The target is a DUF5655 domain-containing protein from Actinomycetota.

Target sequence: MDRWTVEDALEDSRCGLAVHEAVLAALRTAGPVEVHPTRTQVAYRRRRAFAWLWWPGRWLRHPTADVVLTVSLGRVDDSPRWKEVVHPTRLHWVHHLEVSTAADVDAQVAAWLREAYDRAG

Starting minibinder: MPTYDELMNMTEEELRKLVNELRKKGLHQIPALIQALEIRAEEQGISEEEAYAAIDELEERMEKIVNQ

Backbone model:
């Protein structure tokens, strides 16, 4: 009995559910993934969460993207595609990717998700 | 960034100040705070059930502040 659904976490986003499905598709060959929606985010987990999908309109008056995909890596990736990189804990850098459509979950994003997945096992 | 214990022990006024500061920056730092809480809970051996109950409570408190 989960308190929240994926739909709840992505609320008023236009493409959030399609992006969620694209993330799952990108991770299909990596292995089993637990999906855990909270009140405000969809967490993608193995032993721990390694990526999240969330709606920025919940926190910002004028969001610049429909949804954000966050990927936790053990390093700073210097791609210009990242809107922001945050260092919340000593061994984890969370990289925020602004996403407009499911097609933005491309081969490069899939590779980042796979790196995060492998590290979380 | 506050630790797990620091976040969970913040008063309503302390949390309001933090949330308002993060919103002023205009960056995606509020979601990062929640994500950090998940990471730190695992690092400290806090059960998944306990961690997500704490996260739900914190998320609710922060949404209330943002919607004031």
């Amino acid at each position: 009995m989960d308190r929240w659904t994926v739909e709840d976490a992505l609320e008023d986003s236009r493409c959030g559910l399609a992006v969620h499905e694209a993330v799952l598709a990108a991770l299909r060959t990596a292995g089993p993934v637990e999906v855990h929606p909270t009140r405000t985010q969809v967490a993608y987990r193995r032993r721990r969460a390694f990526a999240w999908l969330w709606w920025p309109g919940r926190w910002l008056r004028h969001p610049t993207a429909d949804v954000v995909l966050t990927v936790s890596l053990g390093r700073v990736d210097d791609s210009p595609r990242w809107k922001e990189v945050v260092h919340p804990t000593r061994l984890h850098w969370v990289h925020h990717l602004e996403v407009s459509t499911a097609a933005d979950v491309d081969a490069q994003v899939a590779a980042w998700l796979r790196e995060a997945y492998d590290r979380a096992g | 960034m506050p630790t797990y214990d620091e976040l969970m022990n913040m008063t309503e006024e302390e949390l309001r100040k933090l949330v308002n500061e993060l919103r002023k920056k205009g960056l995606h730092q509020i979601p990062a705070l929640i994500q950090a809480l998940e990471i730190r809970a695992e690092e400290q051996g806090i059960s998944e059930e306990e961690a997500y109950a704490a996260i739900d409570e914190l998320e609710e408190r922060m949404e209330k502040i943002v919607n004031q």

All structures and effects on binding described here come from a prediction model and are not measurements.

## Mutant 1: P31Q/R40K

P31Q/R40K is predicted to strengthen binding and becomes the best design so far. Both edits lie in the binder's helix 3. P31 rests against target W54 and W59 and reaches Q41 through a backbone hydrogen bond. Q31 stays against W54 and hydrogen-bonds to target T40, Q41 and W59, as suits an amide that can both donate and accept. K40 does what R40 did, bonding to the backbone of target P88 and touching T89. The new polar network is the likelier source of the gain, though neither edit is tested alone.

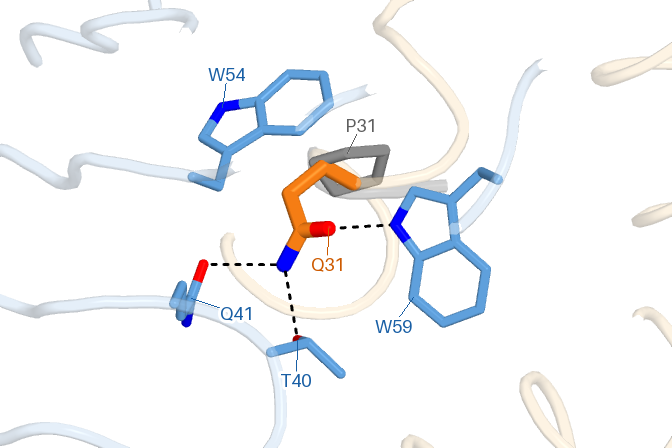
P31Q beside target T40, Q41, W54 and W59, with the old side chain in gray, the new one in orange and target residues in blue. Each close-up shows one of several predicted models, with close polar atoms joined by dashes; the text goes by what most predictions agree on, which may be fewer bonds.

## Mutant 2: G26Y/E63A

G26Y/E63A gives a large predicted loss. In the binder's helix 4, E63 forms salt bridges with target R39 and R58 and lies against W59, whereas alanine keeps only a contact with R39. In the loop before helix 3, binder G26 grazes target L60, and tyrosine finds no steady partner. Losing an acid between two arginines is a plausible cost, but so is replacing a flexible loop glycine.

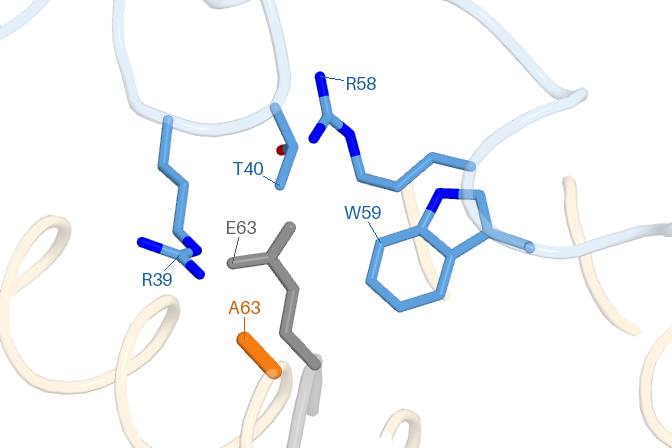
E63A with target R39, T40, R58 and W59.

## Mutant 3: E38V/E59D

E38V/E59D ranks far lower than the best design so far. Binder E38, in helix 3, loses its salt bridge to target R45 and its hydrogen bond to W52, and valine makes only glancing contact. Binder E59, in helix 4, hydrogen-bonds to target T38 and T40 and to the backbone of R39 and T40. Aspartate keeps a bond to T40 and gains a salt bridge to R58, but appears too short to hold the rest of the loop. Either edit could account for the drop.

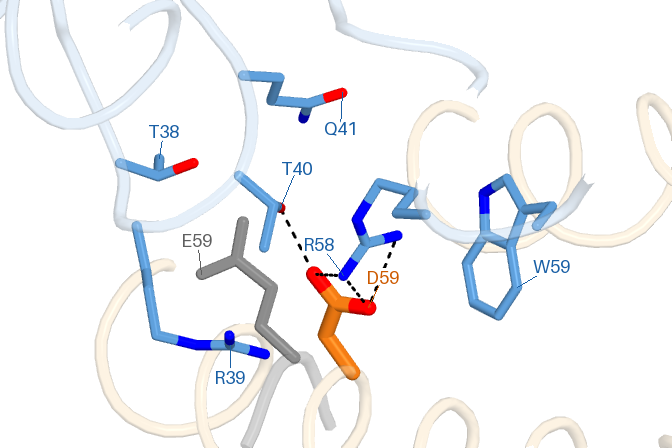
E59D with target T38, R39, T40, Q41, R58 and W59.

## Mutant 4: E42R/E59K

E42R/E59K is far inferior by the score. The model cannot place this binder reliably, so only the old contacts can be read. Binder E42, in helix 3, pairs with target R47 and lies against R48, while E59 holds the T38–T40 loop. Both edits put positive charge next to target arginines, and lysine cannot accept hydrogen bonds as glutamate does. Repulsion and the loss of those bonds are reasonable explanations.

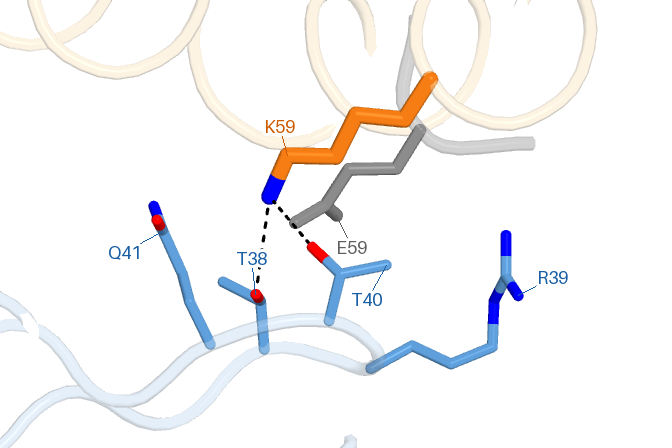
E59K with target T38, R39, T40 and Q41.

## Mutant 5: L27V/Q31F

L27V/Q31F is predicted to weaken binding. Binder F31 sits against target T40, Q41, W54 and W59, but makes none of glutamine's hydrogen bonds. In the binder loop, V27 touches target W54 and L60 where leucine touched E84, and neighboring binder H28 loses its hydrogen bonds to E84 and E98. Position 31 seems to favor polar bonding despite the tryptophans around it, although the loop change may share the blame.

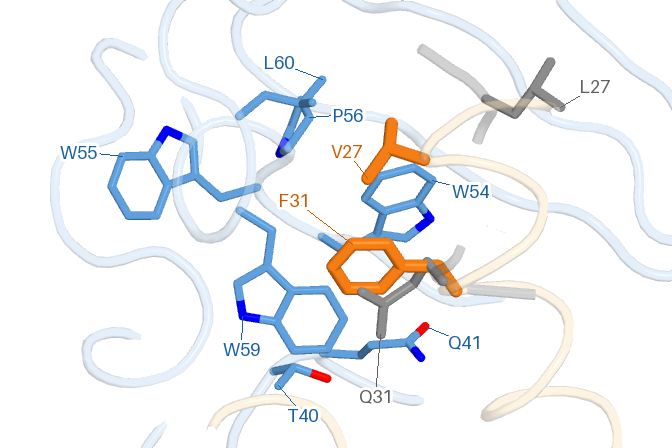
Q31F and L27V with target T40, Q41, W54, W55, P56, W59 and L60.

## Mutant 6: G26Y/L27F

G26Y/L27F ranks far lower. Binder Y26 again has no lasting contact, and F27 leaves target E84 for P56 and L60. Binder H28 and Q29 both lose their backbone hydrogen bonds to E84, which suggests that the bulkier loop shifts the start of helix 3 on the target strand. Both mutants containing G26Y show large predicted losses, making it a suspect, though it never appears alone.

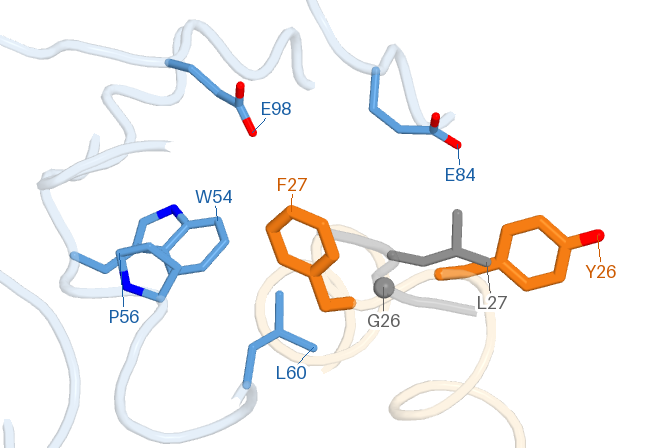
L27F and G26Y with target W54, P56, L60, E84 and E98.

## Mutant 7: H28Y/K40Q

H28Y/K40Q brings a predicted gain and is carried forward, with Q31, as the best design so far. Binder position 28, at the start of helix 3, occupies a pocket lined by target W54, V68, K83, E84, H96 and E98. Tyrosine keeps these contacts, including the hydrogen bonds to E84 and E98, and also reaches L60. Binder Q40 stays against target T89 but gives up the bond to the P88 backbone. A better-filled pocket may help, as may one less positive charge near an arginine-rich target, and this pair cannot separate the two.

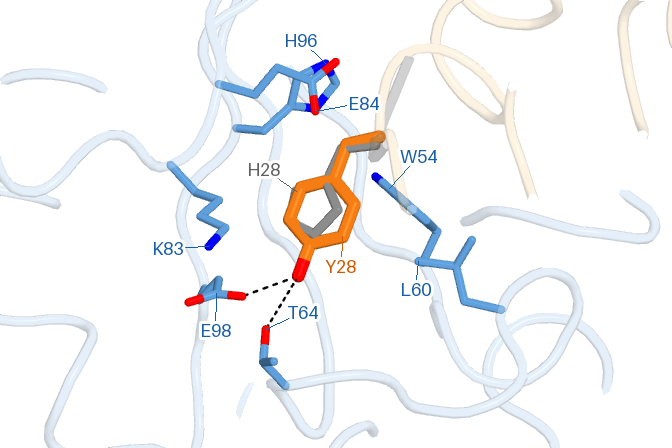
H28Y with target W54, L60, T64, K83, E84, H96 and E98.

## Mutant 8: E43G/E48K

E43G/E48K ranks about level with the best design so far and is not kept. Glycine removes the hydrogen bonds from binder E43, in helix 3, to target T89 and H92, apparently at little cost. Binder position 48, in helix 4, lies between target E34 and R45. Glutamate pairs with R45 and sits near the like charge of E34, while lysine does the reverse. Each charge thus meets an attraction and a repulsion, which may explain the tolerance.

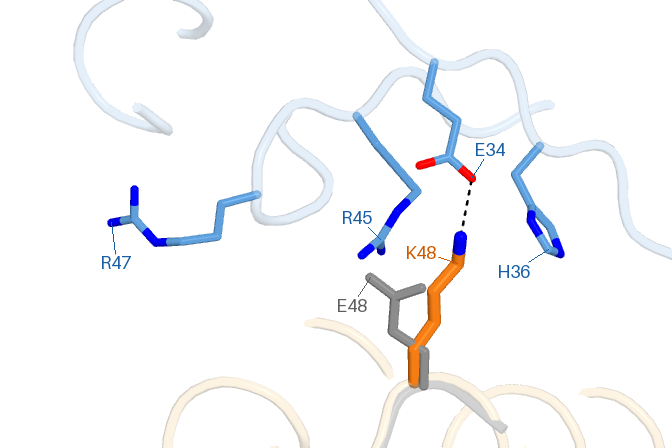
E48K with target E34, H36, R45 and R47.

## Mutant 9: E48D/Q68E

E48D/Q68E leaves predicted binding essentially unchanged and is set aside. Binder D48 retains the salt bridge to target R45 and is no longer close to E34, but easing that repulsion brings no visible benefit. The binder's last residue, 68, has no steady target contact as either glutamine or glutamate.

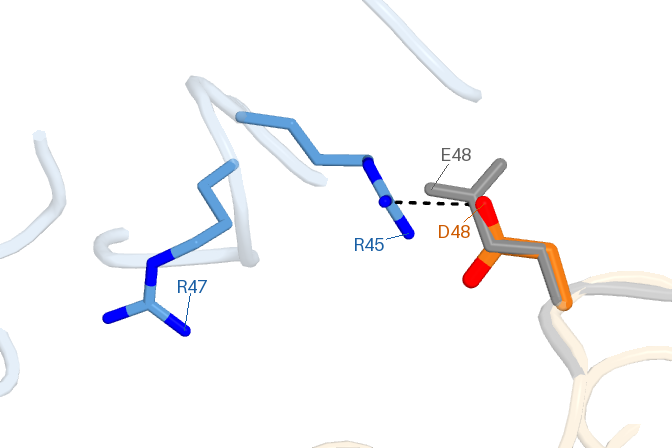
E48D with target R45 and R47.

## Mutant 10: Y28A/E38Q

Y28A/E38Q is inferior by the score. Binder A28 leaves the pocket mostly empty, only brushing target W54, E84 and H96, and binder L27 and Q29 lose contacts with E84 too. Binder Q38 preserves the hydrogen bond to target W52 and the contact with A49, but without a charge it cannot form the R45 salt bridge. Both the vacant pocket and the lost ion pair are credible causes.

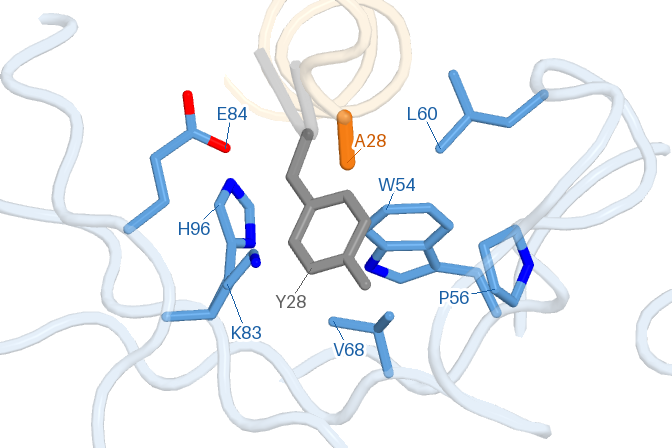
Y28A with target W54, P56, L60, V68, K83, E84 and H96.

## Mutant 11: A32V/E42Q

A32V/E42Q makes no clear predicted difference and is not adopted. In helix 3, binder A32 touches target V86, and valine extends this nonpolar contact to P88 and V94, while binder Q35 loses its hydrogen bond to T70. Binder Q42 remains against target R48 but drops the salt bridge to R47. These changes may each be minor, or they may cancel.

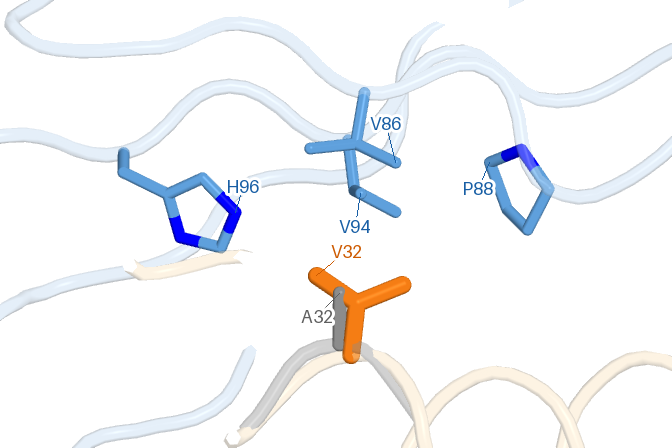
A32V with target V86, P88, V94 and H96.

## Mutant 12: E59I/E63V

E59I/E63V is predicted to weaken binding greatly. Binder I59 still lies against target R39 and T40 but cannot hydrogen-bond to that loop through its side chain. Binder V63 keeps the W59 contact and loses the salt bridges to R39 and R58. Relief from the nearby like charge of target E11 does not compensate. Together with mutants 2, 3 and 4, this suggests that this face of helix 4 needs long acidic side chains.

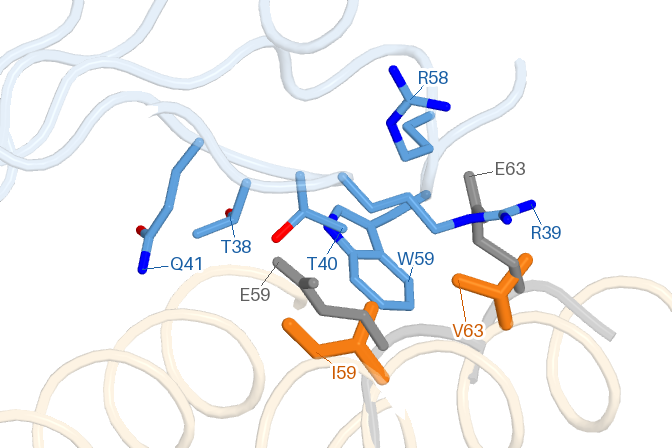
E59I and E63V with target T38, R39, T40, Q41, R58 and W59.

## Mutant 13: M1Q/A32S

M1Q/A32S is on a par with the best design so far, which stays in place. At the binder's N terminus, glutamine touches target P88 just as methionine does. Binder S32 keeps the V86 contact and adds a hydrogen bond to target H96 without improving the ranking. Position 32 appears to accept small side chains, polar or not.

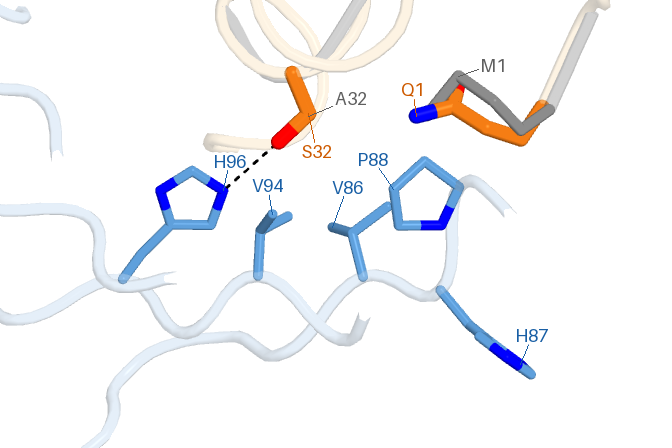
A32S and M1Q with target V86, H87, P88, V94 and H96.

## Mutant 14: Y28L/Q35I

Y28L/Q35I ranks about the same and is not carried forward. Binder L28 covers most of the pocket and keeps the backbone bond to target E84, though it reaches neither L60 nor E98. In helix 3, binder I35 lies against target W52 and T70 as glutamine does, without the hydrogen bonds to Q41 and T70, and binder E38 picks up a bond to Q41. Nonpolar bulk seems adequate at both positions, so the L60 contact alone is a doubtful explanation for the gain in mutant 7.

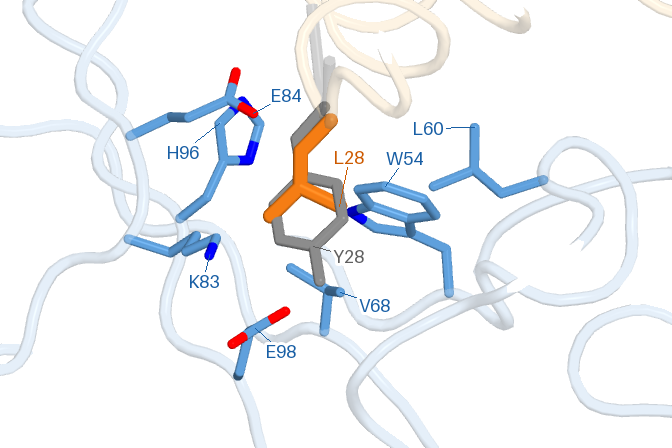
Y28L with target W54, L60, V68, K83, E84, H96 and E98.

## Mutant 15: I30P/E38Q

I30P/E38Q gives a predicted loss. Binder I30 leans on target W59, a contact that proline does not maintain. Proline may also disturb the first turn of helix 3, and the contacts of binder L27 and Y28 do shift. Binder Q38 again lacks the salt bridge to target R45. Every mutant that removes this acid ranks lower, although each carries another potentially costly edit.

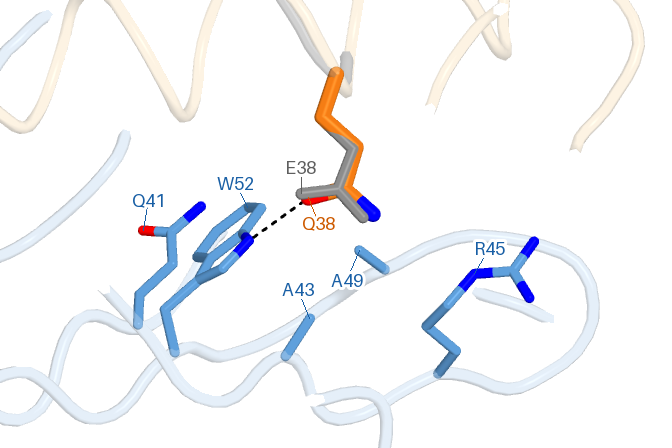
E38Q with target Q41, A43, R45, A49 and W52.

## Mutant 16: Y28F/E43V

Y28F/E43V is neutral by the score and is not retained. Binder F28 touches the same pocket residues as tyrosine and lacks only the hydrogen bond to target E98, so the hydroxyl looks dispensable. Binder V43 gives up the bonds to target T89 and H92 and merely skims H92. As in mutant 8, those bonds seem to contribute little.

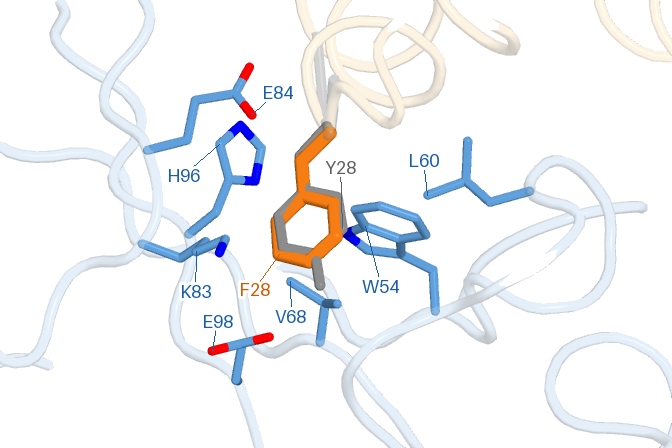
Y28F with target W54, L60, V68, K83, E84, H96 and E98.

## What the predictions favor

The best design overall is mutant 7, which differs from the start by H28Y/P31Q/R40Q. It ranks far higher than the starting design, and its interface is predicted with confidence.

Final sequence: MPTYDELMNMTEEELRKLVNELRKKGLYQIQALIQALEIQAEEQGISEEEAYAAIDELEERMEKIVNQ

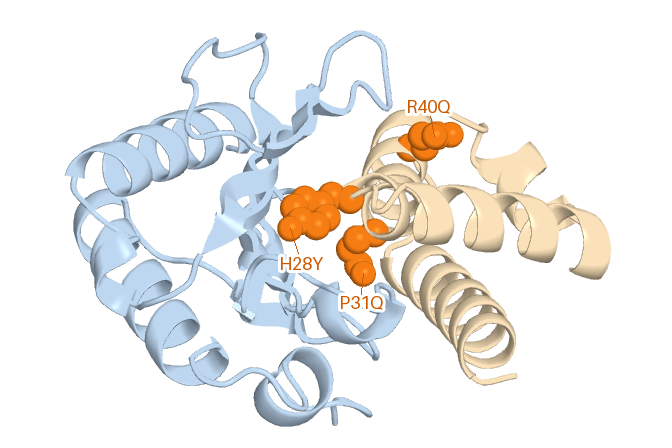
The whole final complex, with the target in pale blue, the binder in pale orange and the side chains that differ from the start as orange spheres.

Because every mutant carries paired edits, preferences at single positions are inferences. On binder helix 3, the predictions favor a bulky residue at 28 to fill the pocket around target W54, V68 and H96, with tyrosine, phenylalanine and leucine ranking alike. They favor glutamine at 31 for hydrogen bonds to target T40, Q41 and W59, isoleucine at 30 against W59, and glutamate at 38 for R45 and W52. On helix 4, they favor glutamate at 59 to hold the target's T38–T40 loop and at 63 to pair with R39 and R58.

Binder positions 1, 32, 35, 43, 48 and 68 tolerate the substitutions tried, and 42 tolerates glutamine. The predictions argue against aromatic residues at 26, 27 or 31, alanine at 28, proline at 30, and neutralizing the acids at 38, 59 or 63. They also disfavor shortening E59 or placing positive charges at 42 and 59, beside the target's arginines.